Designing a nanobody against the PRC barrel of RimM

How does a binder cover a greasy patch while also accommodating the charges around it? This site on the PRC barrel domain of ribosome maturation factor RimM, from Chlorobium phaeobacteroides, mixes methionine, leucine, proline and phenylalanine with a histidine and several charged side chains.

The target sequence: TGRAYLHELIGMKVLDGNRYEAGVISDILKMPAHEVYEVQANGRKILIPAVEEFVEEIDMAGRYMVVPRFDEF

The starting nanobody, numbered sequentially rather than by an antibody scheme: EVKLVESGGGLVQPGGSLRLSCAASGFTDDYIMMGWYRQTPGKQRDLVADIFGGGGAVYGDSVKGRFTISRDNTKNTVYLQMNSLKPEDTAVYYCARLDEHGGYYYLYWGQGTQVTVSS

The structures are computed, and every effect on binding comes from a calculated interface score, not an experiment. Each round makes one substitution in the parent, the best design so far.

1. What happens when we change the binder's His101 to Glu, in CDR3? Prediction: the score is about level, and the parent stays. Neither residue makes steady contact with the target, which probably explains why the new charge matters so little.

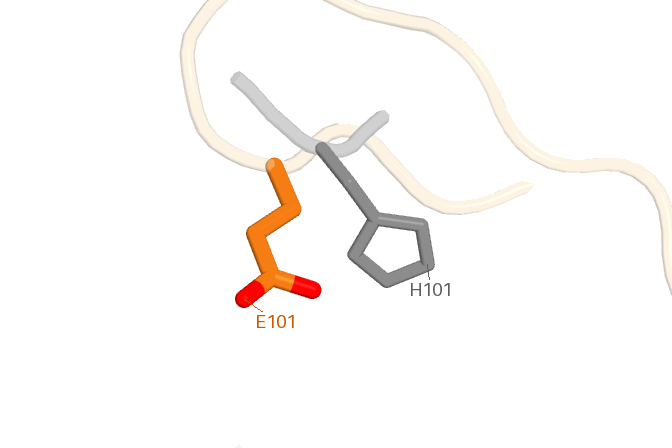
His101 to Glu, with no target residue near enough to draw; close-ups show old side chains gray, new ones orange and target residues blue. In every panel, a dashed line is a polar contact in that particular model; a bond that most other predictions lack is treated as absent in the text.

2. What about Leu107 to Phe, also in CDR3? Prediction: essentially a tie, so Leu107 remains. Both side chains rest against target Met31 and Pro32, suggesting that either hydrophobic shape serves this patch.

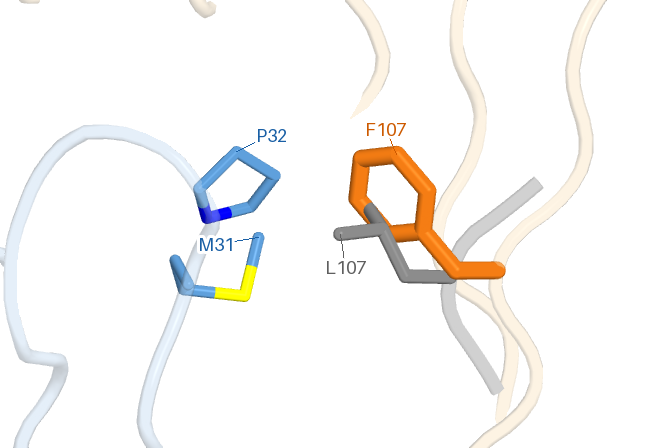
Leu107 to Phe, beside target Met31 and Pro32.

3. How does CDR2 respond to Ala57 to Phe? Prediction: the variant is inferior by the score. Alanine grazes target Phe54, and the ring only brushes that residue and Glu53. Meanwhile, binder Gly56 loses its backbone hydrogen bond to target Glu72, and CDR3 loses some packing against target Met31 and Pro32. The bulk seems to disturb the fit.

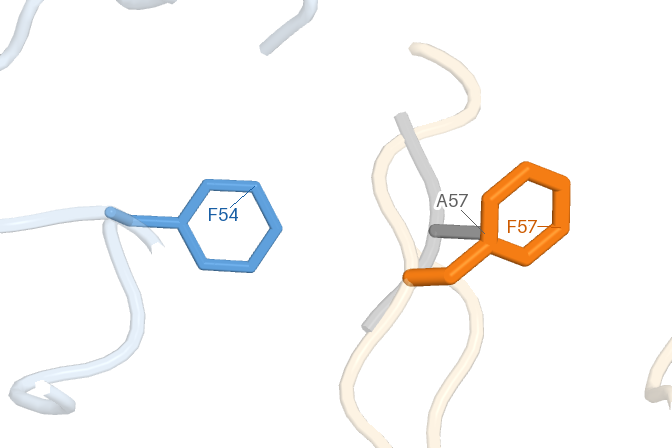
Ala57 to Phe, near target Phe54.

4. What follows from Met33 to Val, in CDR1? Prediction: far superior by the score, this design becomes the parent. Methionine lay against target Met31, whereas valine only skims target Met31 and Leu47. The gains appear elsewhere: binder Tyr37, Leu47 and Phe52 now meet target Met31, Ala33 and Ile48, respectively. A shorter side chain plausibly lets the surrounding surfaces settle together.

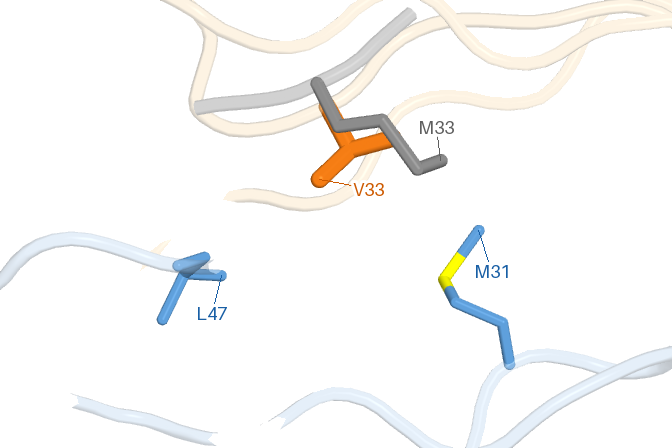
Met33 to Val, with target Met31 and Leu47.

5. Does it matter if we change Glu100 to Leu, in CDR3? Prediction: by the score, leucine is inferior. Glutamate forms a salt bridge with target Lys45, which leucine hardly reaches. The likely cost is a charge pair given up with no real packing in return.

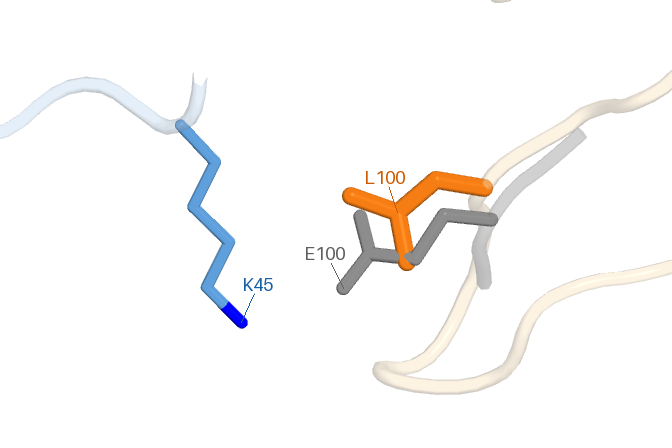
Glu100 to Leu, near target Lys45.

6. What does Ala57 to Thr do in CDR2? Prediction: the result is far inferior by the score. Like alanine, threonine makes only glancing contact with target Phe54, but binder Leu47 and Phe52 lose their recently gained contacts with target Ala33 and Ile48. Even a small branched side chain may shift how the binder sits.

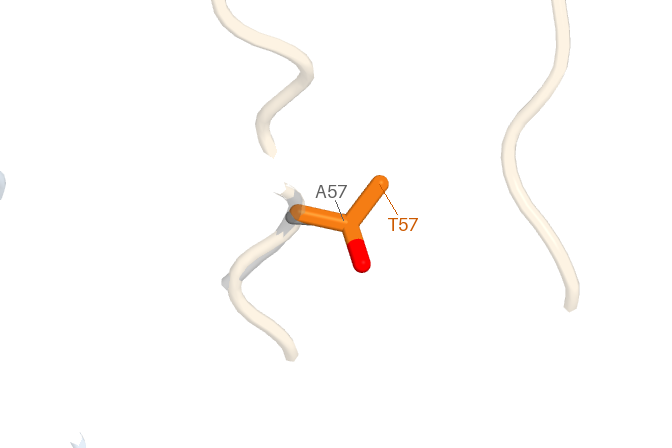
Ala57 to Thr, with no target residue close enough to show.

7. And Ala57 to Phe, now that the parent carries Val33? Prediction: the score rates it far inferior. The ring again just brushes target Glu53 and Phe54. The same two contacts vanish as with threonine, and binder Tyr105 also leaves target Leu47. Bulk here appears to undo part of the fit that came with Val33.

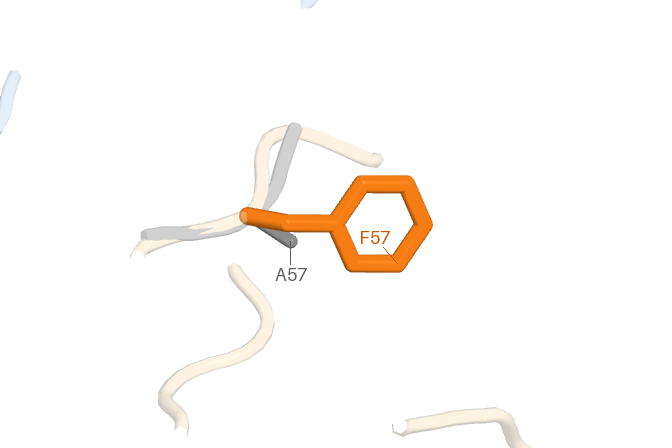
Ala57 to Phe, with no target residue within drawing range.

8. What comes of Gly56 to Pro, next door in CDR2? Prediction: proline is superior by the score and joins Val33 in the parent. Glycine made a backbone hydrogen bond with target Glu72; proline, which has no amide hydrogen, instead nestles against target Phe54, Glu72 and Phe73. Binder Gly55 also loses its backbone bond to that glutamate, and binder Phe52 and Tyr105 release target Ile48 and Leu47, respectively. A rigid ring beside two aromatic side chains apparently outweighs these losses.

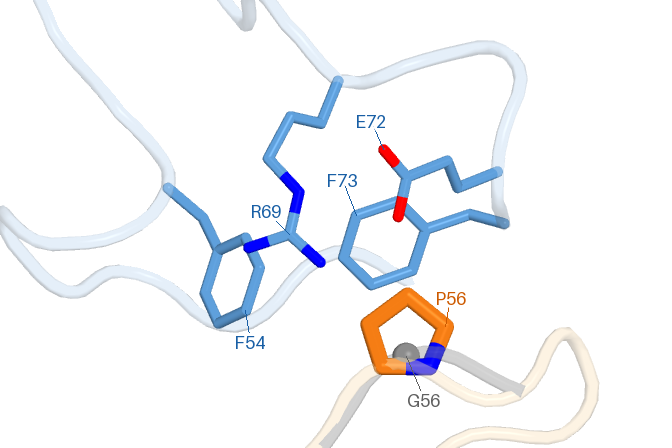
Gly56 to Pro, with target Phe54, Arg69, Glu72 and Phe73.

9. How does Val58 to Leu fare, further along CDR2? Prediction: it scores as inferior to the parent. Valine covers target Pro49 and Phe54; leucine keeps Phe54 but trades Pro49 for target His34 and Val51. Binder Leu47 loses target Ala33, and binder Phe52 loses target His34 and Val36. The longer side chain seems to reach new partners at its neighbours' expense.

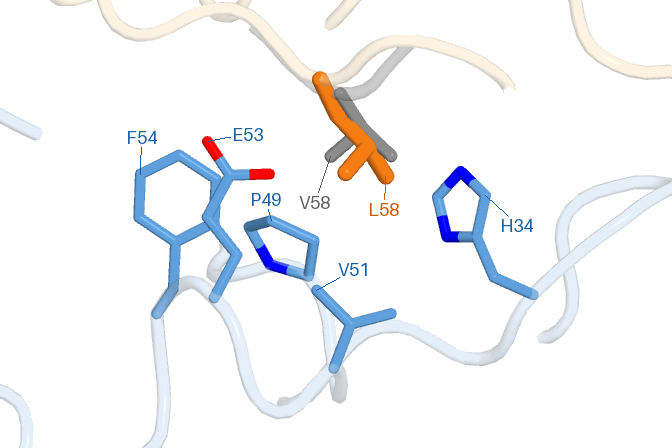
Val58 to Leu, among target His34, Pro49, Val51, Glu53 and Phe54.

10. What if we remove a CDR2 charge, changing Asp50 to Asn? Prediction: the score hardly moves, and Asp50 stays. Both residues hydrogen-bond to target His34, so the bond may matter more than the charge. Binder Leu107 slips off target Met31 without evident cost.

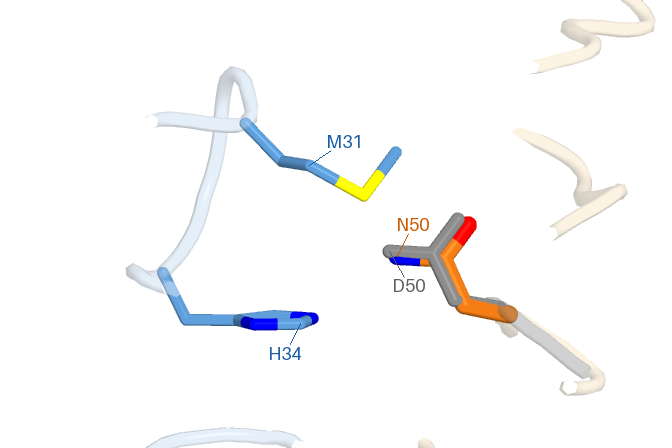
Asp50 to Asn, with target Met31 and His34.

11. Where does Pro56 to Ala leave the design? Prediction: inferior by the score. Alanine still contacts target Phe54, Glu72 and Phe73, and both it and binder Gly55 form backbone hydrogen bonds with that glutamate. The contacts alone do not explain the outcome; proline's rigidity or fuller shape may be what counts.

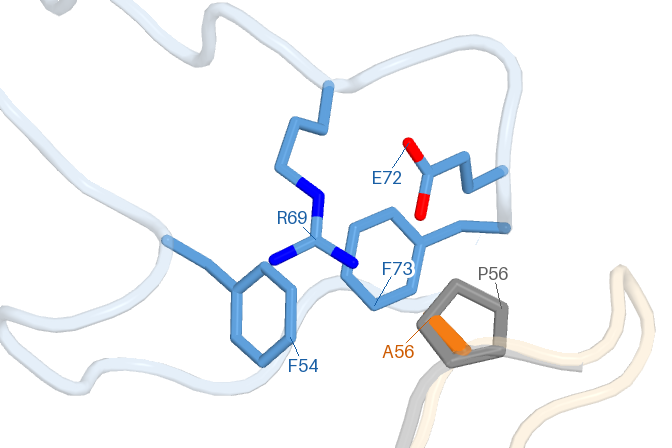
Pro56 to Ala, beside target Phe54, Arg69, Glu72 and Phe73.

12. What is the effect of Phe52 to Leu, in CDR2? Prediction: the substitution is inferior by the score. Phenylalanine spans target His34, Val36, Leu47, Pro49 and Phe73; leucine gives up His34 and Phe73 while adding target Ile48. Binder Ile32 gains target Leu29, and binder Tyr37 gains packing and a hydrogen bond at target Ala33. However, binder Val58 leaves target Phe54, and binder Tyr105 loses its hydrogen bond to target Glu38. The broad ring probably ties this surface together better.

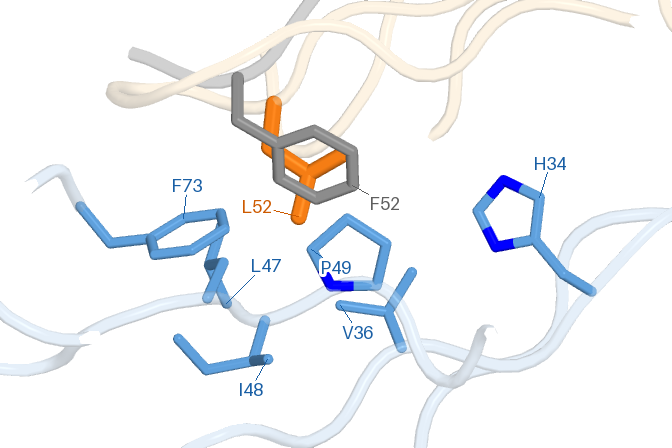
Phe52 to Leu, among target His34, Val36, Leu47, Ile48, Pro49 and Phe73.

13. How about a small polar residue in CDR2, with Pro56 to Ser? Prediction: serine is inferior by the score. It keeps contact with target Phe54 and Phe73 but not Glu72. As with alanine, the ring's constraint is gone, and a hydroxyl may also suit these aromatic neighbours less well.

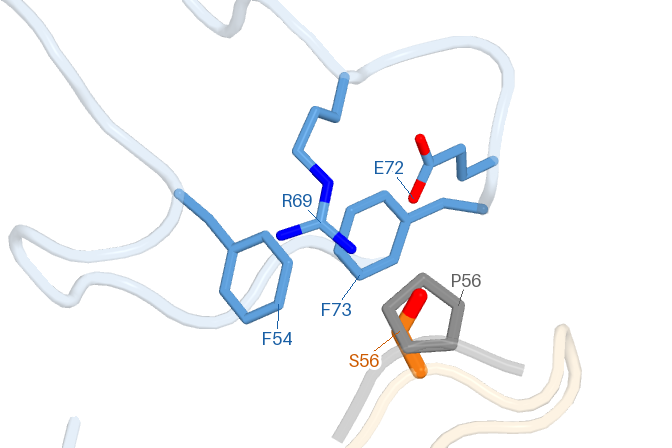
Pro56 to Ser, with target Phe54, Arg69, Glu72 and Phe73.

14. What should we expect from Gly55 to Asn, in the same loop? Prediction: the score marks it inferior. Both residues scarcely touch target Glu72, so the contacts offer no explanation. Perhaps the turn needs backbone angles that glycine adopts more easily.

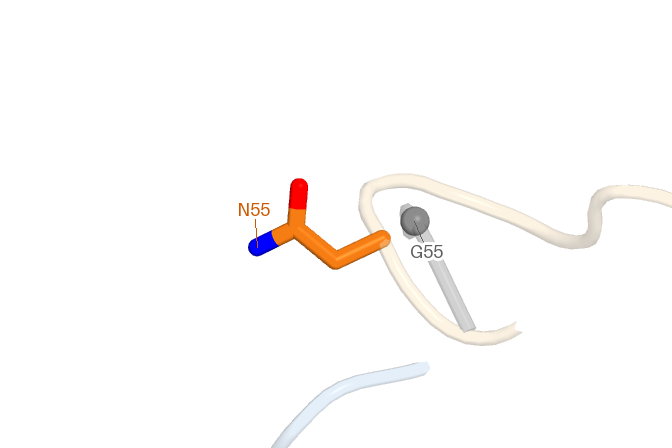
Gly55 to Asn, with no target residue near enough to appear.

15. What does an added hydroxyl do, in Phe52 to Tyr? Prediction: tyrosine comes out inferior by the score. It retains target Leu47, Pro49 and Phe73 but loses His34 and Val36. Binder Asp50 also loses its hydrogen bond to target His34, and binder Leu47 leaves target Ala33, although binder Tyr105 regains target Leu47. Together with the leucine result, this suggests a preference for a flat ring without a polar tip.

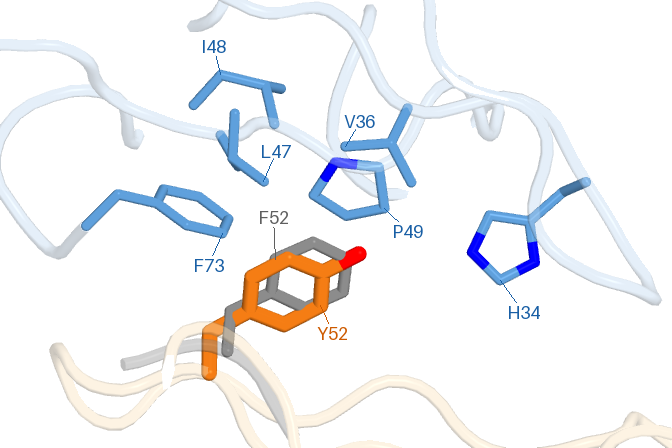
Phe52 to Tyr, among target His34, Val36, Leu47, Ile48, Pro49 and Phe73.

16. How does Ala57 to Leu compare with the parent? Prediction: by the score it is far inferior. Either residue only skims target Glu53 and Phe54, yet binder Leu47 loses target Ala33, and binder Phe52 loses target His34 and Leu47. Every larger residue tried here costs contacts elsewhere, which points to size as the problem.

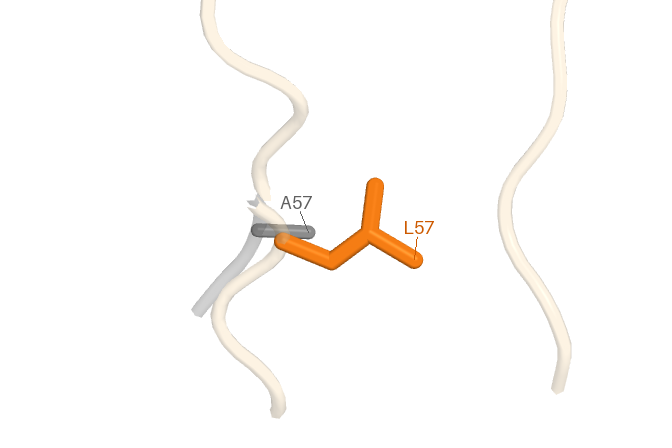
Ala57 to Leu, with no target residue close enough to draw.

17. What happens if we reverse a CDR3 charge, changing Glu100 to Lys? Prediction: the two score about alike, and the parent keeps Glu100. Lysine trades the salt bridge with target Lys45 for one with target Glu38, while sitting near the like charge of Lys45. Binder Val33 and Tyr105 gain packing against target Leu47, but binder Lys64 loses its salt bridge with target Glu53. These changes may cancel; unlike leucine, either charged residue finds a partner.

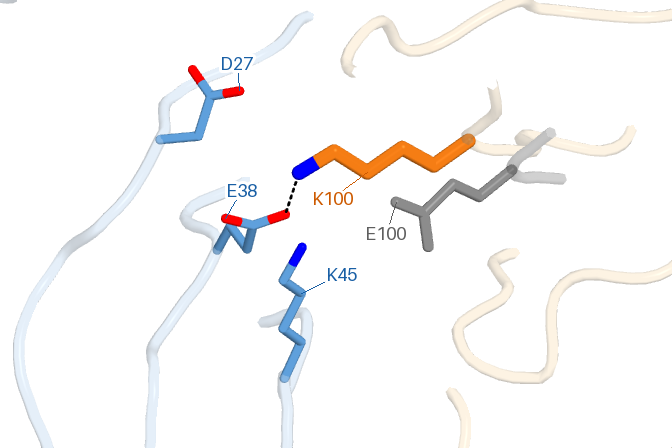
Glu100 to Lys, with target Asp27, Glu38 and Lys45.

The best design overall carries Met33 to Val and Gly56 to Pro. It is far superior to the start by the score, and its interface is predicted with confidence.

The final sequence: EVKLVESGGGLVQPGGSLRLSCAASGFTDDYIVMGWYRQTPGKQRDLVADIFGGGPAVYGDSVKGRFTISRDNTKNTVYLQMNSLKPEDTAVYYCARLDEHGGYYYLYWGQGTQVTVSS

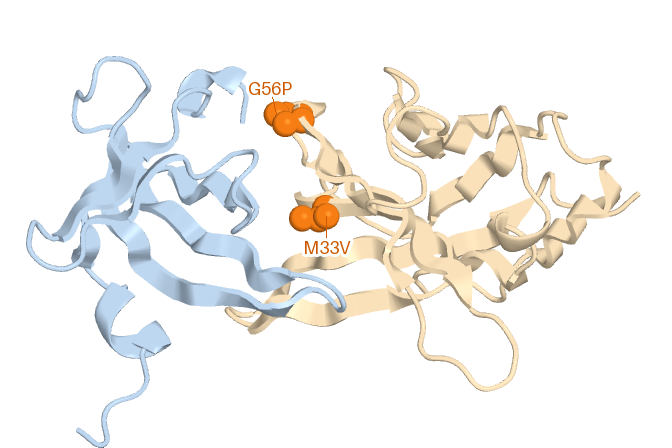
The final complex, with the target pale blue, the binder pale orange and the substituted side chains, Val33 and Pro56, as orange spheres.

So what does this target want from a binder? The predictions favor a hydrophobic CDR2 surface over target Pro49, Phe54 and Phe73, built from phenylalanine at binder position 52, rigid proline at 56 and compact valine at 58. Around target Met31 and Pro32, they favor a short valine at 33, accompanied in the model by binder Tyr37, Leu98, Trp109 and either leucine or phenylalanine at 107. Polar contacts complete the modelled interface: a hydrogen-bonding residue at 50 for target His34, a charged one at 100 for target Lys45 or Glu38, and binder Tyr105 and Lys64, neither of them varied, for target Glu38 and Glu53.

The predictions disfavor enlarging binder Gly55 or Val58, replacing Phe52 or Pro56, and putting leucine at 100. Above all, they favor keeping position 57 small, even though it hardly meets the target.